The target was the UPF0332 protein from Cytophagales, or possibly one domain of it: MRKSKAETIAYRLAKARQDQADAGTLSTVGSWNGAVNRLYYAAFHAVSALLLQQDIVVKSHVGAKGLFELHFIKTGRIDRKWSKFYTRLFENRNDSDYEDFAVFTADDVLPLIPETDELIGLINALIQEN

The starting design was a 65-residue minibinder: PPETEREEFLRFRRELRRLRRAARNGEPGVDAAMDRFQEKYGLNAEEVEVTYQVHLDAYGLEDDQ

The predicted pose of the binder on its target:
């Protein structure tokens, strides 16, 4: 069948893990703006995988945020703190790409790494429950 | 340069506000244009509204028409 659903979910989760690893590598060389970018994309790919398990296809970054809010946050399936965290990654990524003067530091970025891992772990657990 | 997510939202907002104004003015073809807008973003009508509001809140913007 339309059968690549499980494979597509696995691919998106693998992309999320690759983006996490890349954020770690960029952090070891002090590339903080780059690390912030990777953390956002890690979360985005994980959220896209979660939505696809519900047969919801993400077509845009704007849509991903709204779909996550409606289907997981407003329903209480995921704690609202994760909507706030996703928004923080979303806005940090905009600052890192849009303004050359938005300089992130180790103190800005290092705490985001384990928090992103926690979000992705939560998403993995939700996907495995279904 | 690639469009940022903020730039994508500002375009989404501009498109939606234009469609809503056209609807208020009775312009022909608004229903079909709204359907194309929803298909473009992969969102039904309720999802469009939630998407709009969650970004307004995130950016501290108001829904000025």
């Amino acid at each position: 069948m339309r059968k690549s659903k499980a494979e597509t979910i696995a691919y998106r989760l693998a992309k999320a893990r690759q983006d996490q690893a890349d954020a770690g590598t960029l952090s070891t060389v002090g590339s903080w703006n780059g690390a912030v970018n990777r953390l956002y994309y890690a979360a985005f790919h994980a959220v896209s995988a979660l939505l696809l398990q519900q047969d919801i296809v993400v077509k845009s970054h704007v849509g991903a945020k709204g779909l996550f809010e409606l289907h997981f946050i407003k329903t209480g399936r995921i704690d609202r703190k994760w909507s706030k965290f996703y928004t923080r990654l979303f806005e940090n990524r905009n600052d890192s790409d849009y303004e050359d003067f938005a300089v992130f530091t180790a103190d800005d970025v290092l705490p985001l790494i384990p928090e992103t891992d926690e979000l992705i772990g939560l998403i993995n657990a939700l996907i495995q429950e279904n | 340069p690639p469009e940022t997510e903020r730039e994508e939202f500002l375009r989404f907002r501009r498109e939606l506000r234009r469609l809503r104004r056209a609807a208020r003015n009775g312009e022909p073809g608004v229903d079909a244009a709204m359907d194309r807008f929803q298909e473009k973003y992969g969102l039904n009508a309720e999802e469009v509204e939630v998407t709009y509001q969650v970004h307004l809140d995130a950016y501290g913007l108001e829904d000025d028409q």

All the structures and outcomes here were predicted by computer, and none was measured in an experiment.

We began with p.His55Asn, in the binder's third helix, where the histidine lay against the target's Val62, Lys65 and Phe90. Modeling suggested that the binder lost affinity with this substitution, so the starting design stayed. Asparagine kept Val62 and Lys65 but no longer reached Phe90, and that shorter reach may have been the cost.

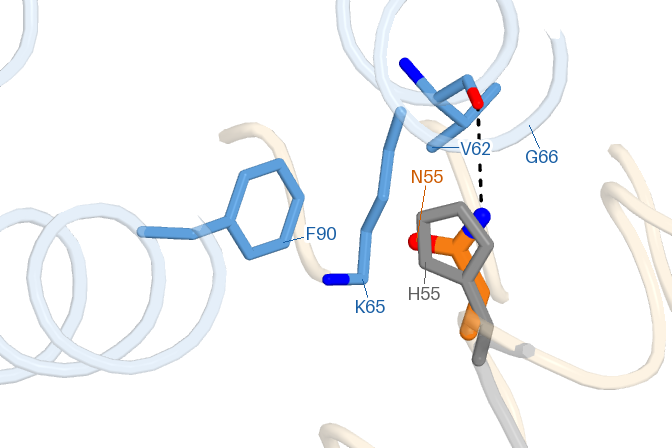
The p.His55Asn substitution near Val62, Lys65 and Phe90, with the old side chain in gray, the new one in orange and target residues in blue. Dashes in these pictures mark polar contacts in a single prediction; a bond that most other predictions lack is treated as absent in the text.

Round two paired p.His55Glu, at the same site, with p.Arg6Thr in the first helix, where the arginine made a backbone hydrogen bond with the target's Asn94. With these substitutions, predicted affinity fell steeply, and both were dropped. The complex could not be modeled reliably. A carboxylate may have suited the greasy Val62 and Phe90 poorly, but the two changes could not be separated.

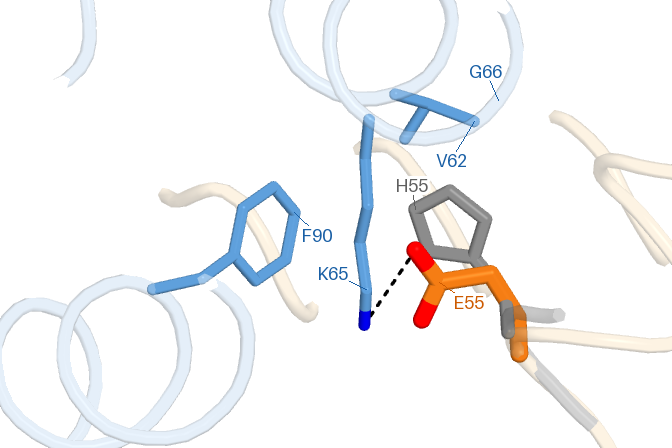
Binder substitution p.His55Glu beside the target's Val62, Lys65 and Phe90.

Next came p.Tyr41Glu, in the second helix, where the tyrosine only grazed the target's Lys59 and Ser60. The short version was likely better binding, and this became the best design so far. Glutamate stayed just as peripheral. The binder's Phe9 picked up the target's Val62, while its Glu39 lost a salt bridge to Lys59. Negative charge near that lysine may have helped, though the contacts offered no clear explanation.

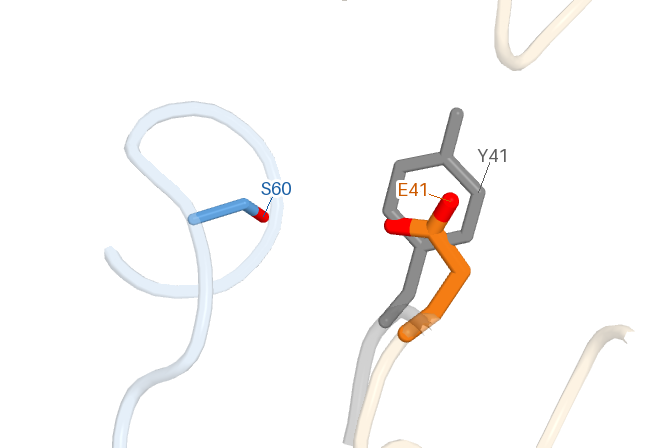
Binder substitution p.Tyr41Glu and the target's Ser60.

Round four combined p.Glu8Leu and p.Ala58Ser. Glu8, in the first helix, hydrogen-bonded to the target's Ser60 and to the backbone of His61 and Val62, also resting against those two. Ala58, in the third, hardly met the target's Lys65, Thr87 and Glu91. Swapping in the pair gave a much weaker predicted binder, which was set aside. Serine found a hydrogen bond to Lys65, but leucine merely brushed His61 and Val62. Its side chain cannot accept hydrogen bonds, a plausible cause, although it was not tested alone.

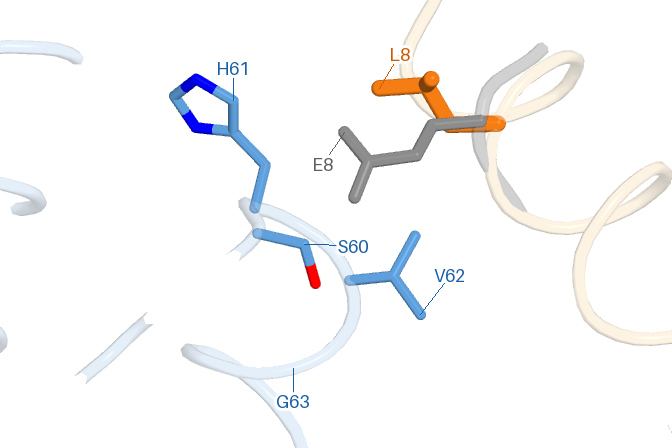
Binder substitution p.Glu8Leu with the target's Ser60, His61 and Val62.

Then came p.Lys40Tyr, at a second-helix residue that scarcely reached the target's Lys59. This mutant was classed as affinity-reducing in the predictions and was not kept. Tyrosine made no more contact than lysine had. Farther off, the binder's Glu5 left the target's Tyr40 and Phe9 left Val62, so any harm was probably indirect.

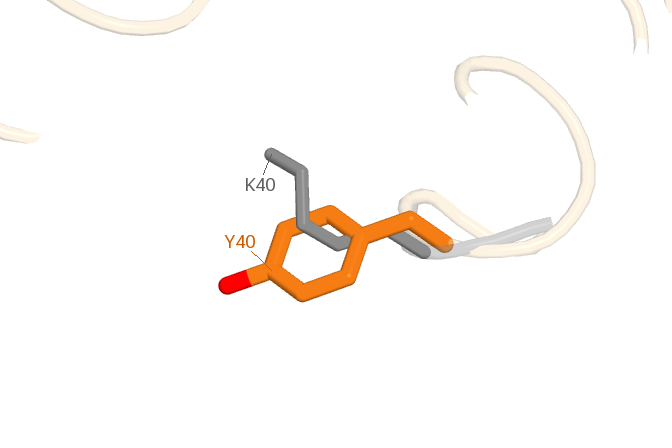
Binder substitution p.Lys40Tyr, with no target residue near enough to be drawn.

Round six tried p.Arg6Lys, at the binder residue with the backbone hydrogen bond to the target's Asn94. Modeling suggested that the binder retained about the same affinity, and arginine stayed. The bond survived, although the binder's Glu7 lost one to the target's Tyr98. One long, positive side chain apparently stood in well for another.

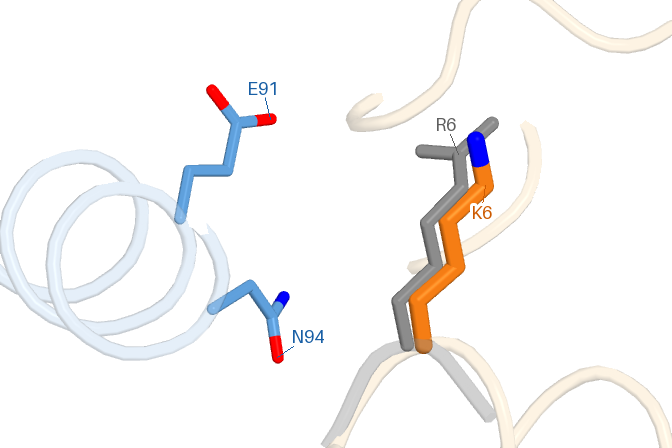
Binder substitution p.Arg6Lys near the target's Glu91 and Asn94.

Round seven brought p.Glu3Leu and p.Phe12Leu. Glu3, in the binder's opening loop, just skimmed the target's Arg93, while Phe12, in the first helix, leaned on Val62. With the two leucines, computed affinity fell a long way, and neither was retained. Leu3 remained marginal, and Leu12 hardly reached Val62. Hydrogen bonds from binder residues 6, 7 and 8 to the target's Asn94, Tyr98 and Ser60 also disappeared. The aromatic ring may have helped seat this helix, but either substitution could have contributed.

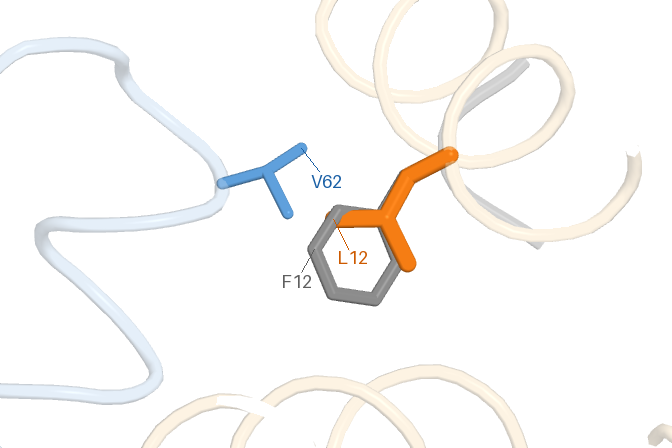
Binder substitution p.Phe12Leu opposite the target's Val62.

We returned to the third helix with p.His55Phe, replacing the histidine that touched the target's Val62, Lys65 and Phe90. In short, binding was likely much worse, and histidine stayed. Phenylalanine touched the same residues, while the binder's Tyr59 switched its hydrogen bond from the target's Asn94 to Glu91. Covering the patch was evidently not enough, and histidine's smaller size or its polar nitrogens may have mattered.

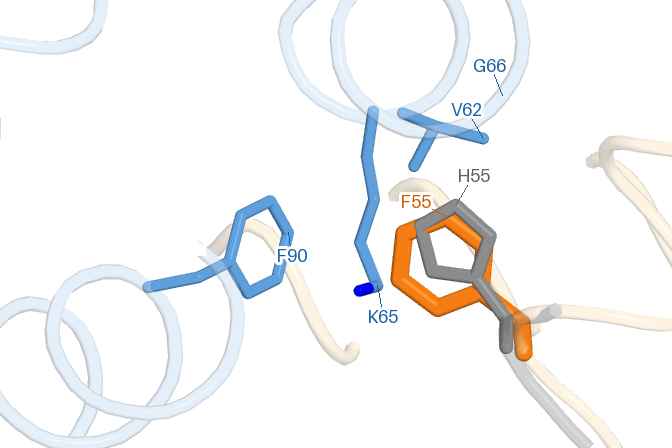
Binder substitution p.His55Phe among the target's Val62, Lys65 and Phe90.

Round nine joined p.Glu8Arg to p.His55Lys, changing the glutamate bonded to the target's Ser60 to Val62 stretch and the histidine beside Val62, Lys65 and Phe90. Swapping these in left a far weaker binder by prediction, and both were discarded. No trustworthy arrangement of the complex emerged. Arginine could not replace glutamate as a hydrogen-bond acceptor, and the new lysine might have repelled the target's Lys65. Either could have been responsible.

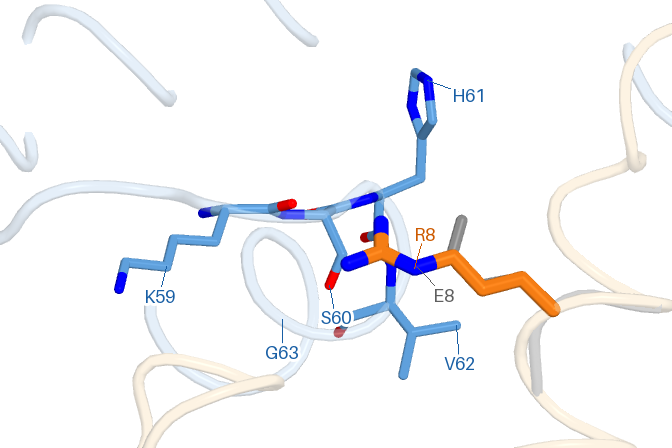
Binder substitution p.Glu8Arg, laid onto the earlier design's pose, with the target's Ser60, His61 and Val62.

Round ten combined p.His55Asn with p.Tyr59Trp, both in the third helix. The histidine still met the target's Val62, Lys65 and Phe90, and the tyrosine lay on Glu91 and hydrogen-bonded to Asn94. The predicted classification was affinity-enhancing, making this the best design so far. Asn55 touched Val62 and hydrogen-bonded to its backbone, while Trp59 spread across Phe90, Glu91 and Asn94. The binder's Thr4 also gained a hydrogen bond to Asn94.

Remember that asparagine alone had fared worse in the starting design. Here the larger tryptophan may have covered Phe90 in its place, leaving asparagine to make a polar contact. Tryptophan was never tried alone, so the gain belonged to the pair.

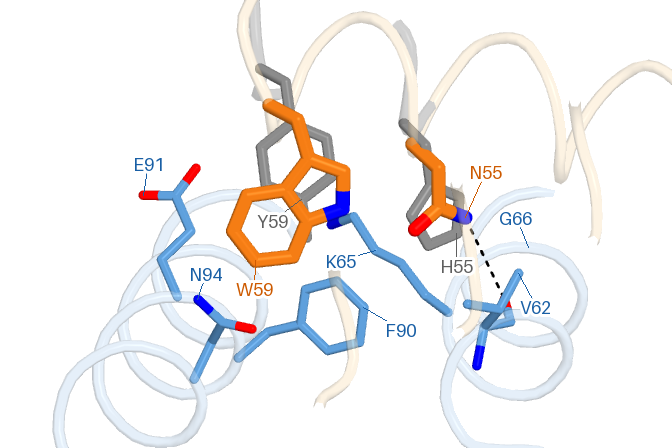
Binder substitutions p.His55Asn and p.Tyr59Trp with the target's Val62, Lys65, Phe90, Glu91 and Asn94.

Next, p.Asn55Leu replaced the binder residue that now touched the target's Val62 and bonded to its backbone. Modeling suggested a large loss of affinity, so asparagine remained. Leucine contacted Val62, Lys65 and Phe90 but gave up the hydrogen bond, and the binder's Phe9 lost Val62. Taken with phenylalanine, this suggested that a purely hydrophobic side chain was a poor fit here, however many neighbors it touched.

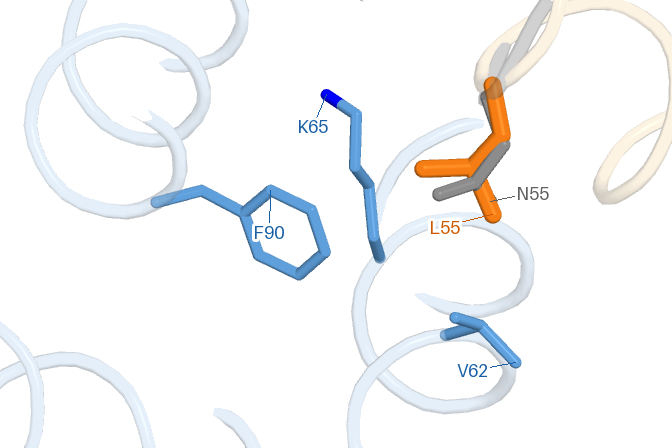
Binder substitution p.Asn55Leu beside the target's Val62, Lys65 and Phe90.

Round twelve tested p.Thr4Asp with p.Glu8Asn. Thr4, in the opening loop, hydrogen-bonded to the target's Asn94 and rested on Tyr98, while Glu8 held Ser60, His61 and Val62. With this pair, predicted affinity fell, and we kept neither. Aspartate preserved threonine's contacts, but asparagine lost glutamate's hydrogen bonds and only grazed Val62. That pointed to position 8, where the shorter, neutral side chain probably could not reach or hold its partners, though no single substitution confirmed it.

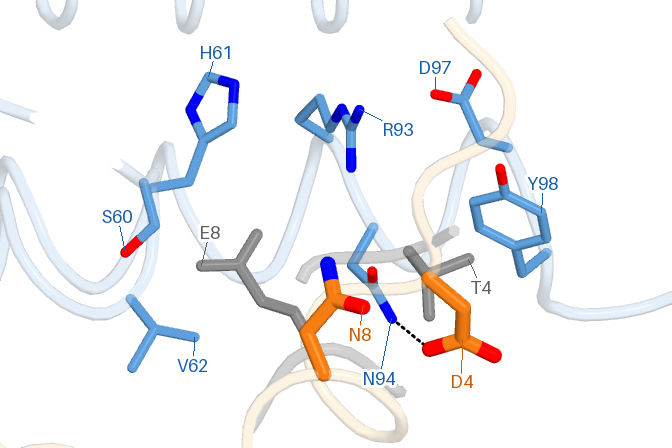
Binder substitutions p.Thr4Asp and p.Glu8Asn with the target's Ser60, His61, Val62, Asn94 and Tyr98.

Then came p.Glu5Ser, in the first helix. The glutamate lay against the target's His61, Phe90 and Arg93 and formed a salt bridge with that arginine. The brief answer was likely no real change in binding, and the best design so far stood. Serine touched Phe90 and hydrogen-bonded to Arg93. The salt bridge seemed dispensable, perhaps because holding a charge beside an aromatic surface cost about as much as it earned.

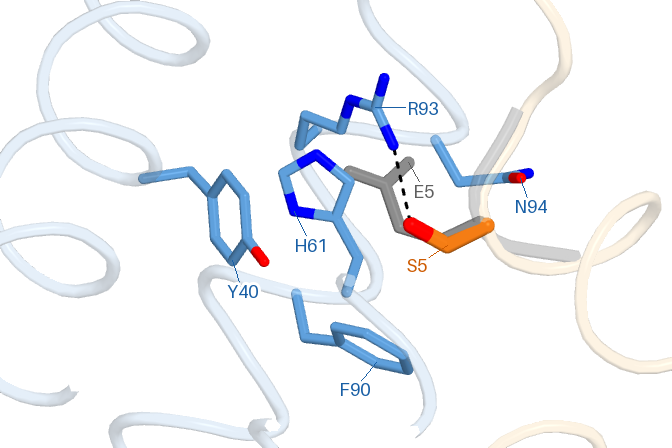
Binder substitution p.Glu5Ser near the target's His61, Phe90 and Arg93.

Round fourteen tried p.Glu5Ile, replacing that same glutamate against the target's His61, Phe90 and Arg93. Swapping it in produced a stronger predicted binder, the new best design so far. Isoleucine kept those neighbors, added Tyr40, and restored a backbone hydrogen bond with Asn94. Its branched hydrocarbon probably suited this largely aromatic pocket better than charged glutamate or small serine had.

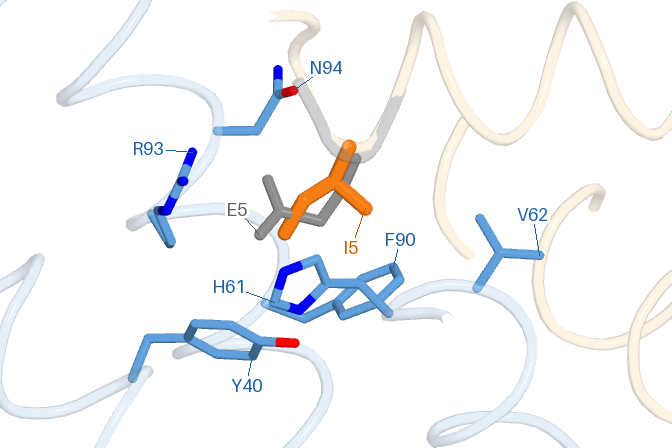
Binder substitution p.Glu5Ile among the target's Tyr40, His61, Phe90, Arg93 and Asn94.

We moved to the second helix for p.Glu39Asp, where the glutamate had a backbone hydrogen bond with the target's Lys59. The mutant was computed to be roughly affinity-neutral, and glutamate stayed. Aspartate kept both the bond and the charge, so side-chain length appeared to matter little.

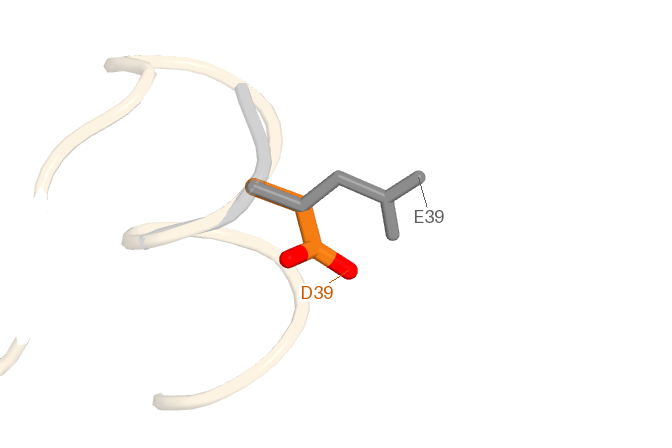
Binder substitution p.Glu39Asp, with no target residue close enough to appear.

Round sixteen was p.Arg6Asn, again at the binder's backbone link to the target's Asn94. Modeling suggested that affinity declined, and the substitution was dropped. Asparagine both touched and hydrogen-bonded to Asn94, but the binder's Thr4 lost Asn94 and Tyr98, and Ile5 lost its bond to Asn94. The new contact may have displaced its neighbors, which the longer lysine had largely left in place.

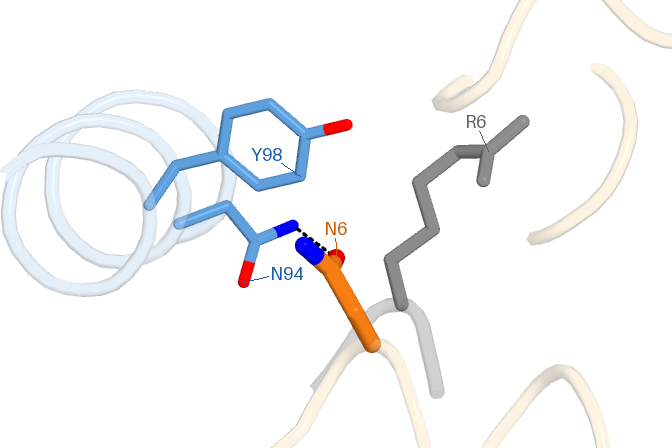
Binder substitution p.Arg6Asn near the target's Asn94 and Tyr98.

Round seventeen tested p.Glu47Met, in the third helix, where the glutamate lay along the target's Leu67 and Leu70 and hydrogen-bonded to His71. With methionine, expected affinity fell sharply, so glutamate stayed. The complex could no longer be placed with confidence. Methionine might have suited the leucines, but it lacked the carboxylate that had engaged His71, a possible anchor.

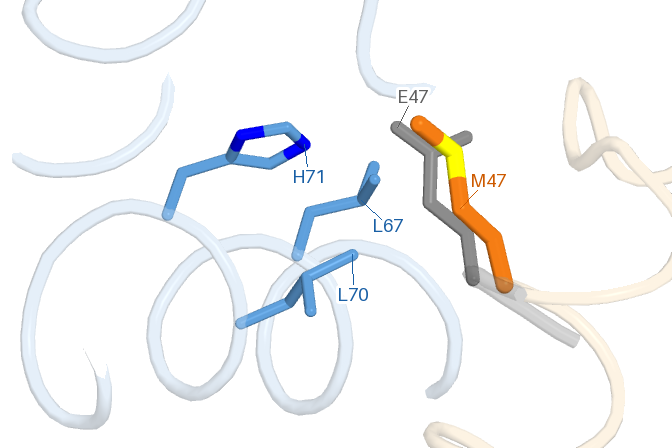
Binder substitution p.Glu47Met with the target's Leu67, Leu70 and His71.

The best design overall was therefore the one from round fourteen, carrying p.Glu5Ile, p.Tyr41Glu, p.His55Asn and p.Tyr59Trp. It had a confidently modeled interface and was predicted to bind far better than the starting design.

Its sequence was: PPETIREEFLRFRRELRRLRRAARNGEPGVDAAMDRFQEKEGLNAEEVEVTYQVNLDAWGLEDDQ

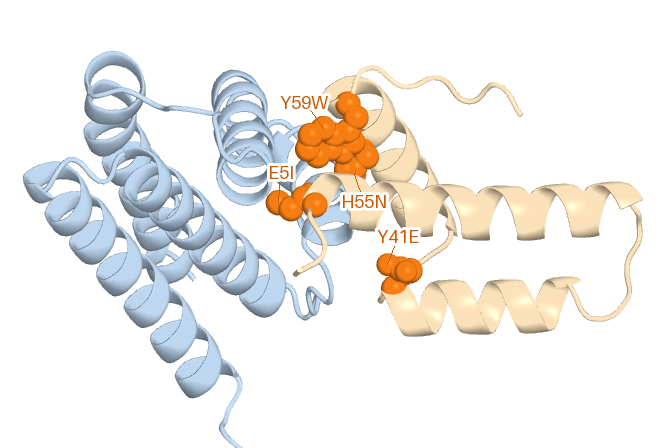
The whole final complex, with the target in pale blue, the binder in pale orange and side chains that differ from the start as orange spheres.

So what did this target want? In the binder's first helix, the predictions favored hydrophobic isoleucine at position 5, against the target's Tyr40, His61, Phe90 and Arg93. They favored arginine or lysine at 6, beside Asn94. They also supported keeping Glu8 for the Ser60 to Val62 stretch and Phe12 against Val62, although those two were only changed alongside other residues.

In the third helix, they favored Glu47 facing the target's His71, and polar Asn55 at the Val62 backbone together with Trp59 over Phe90, Glu91 and Asn94. The binder's Leu43, Glu46, Val50, Thr51 and Val54 supplied further packing along the target's helix around Lys65 to Leu70, but were never varied. At the edge, glutamate was preferred to tyrosine at binder position 41, and either acidic residue served at 39.

The predictions argued against asparagine at binder position 6, tyrosine at 40, methionine at 47, and phenylalanine or leucine at 55, with more tentative warnings against charge at 55 or replacing Glu8. Overall, they favored hydrophobic bulk at the target's aromatic patch around Phe90, and hydrogen-bonding side chains at His71 and the backbone around Val62.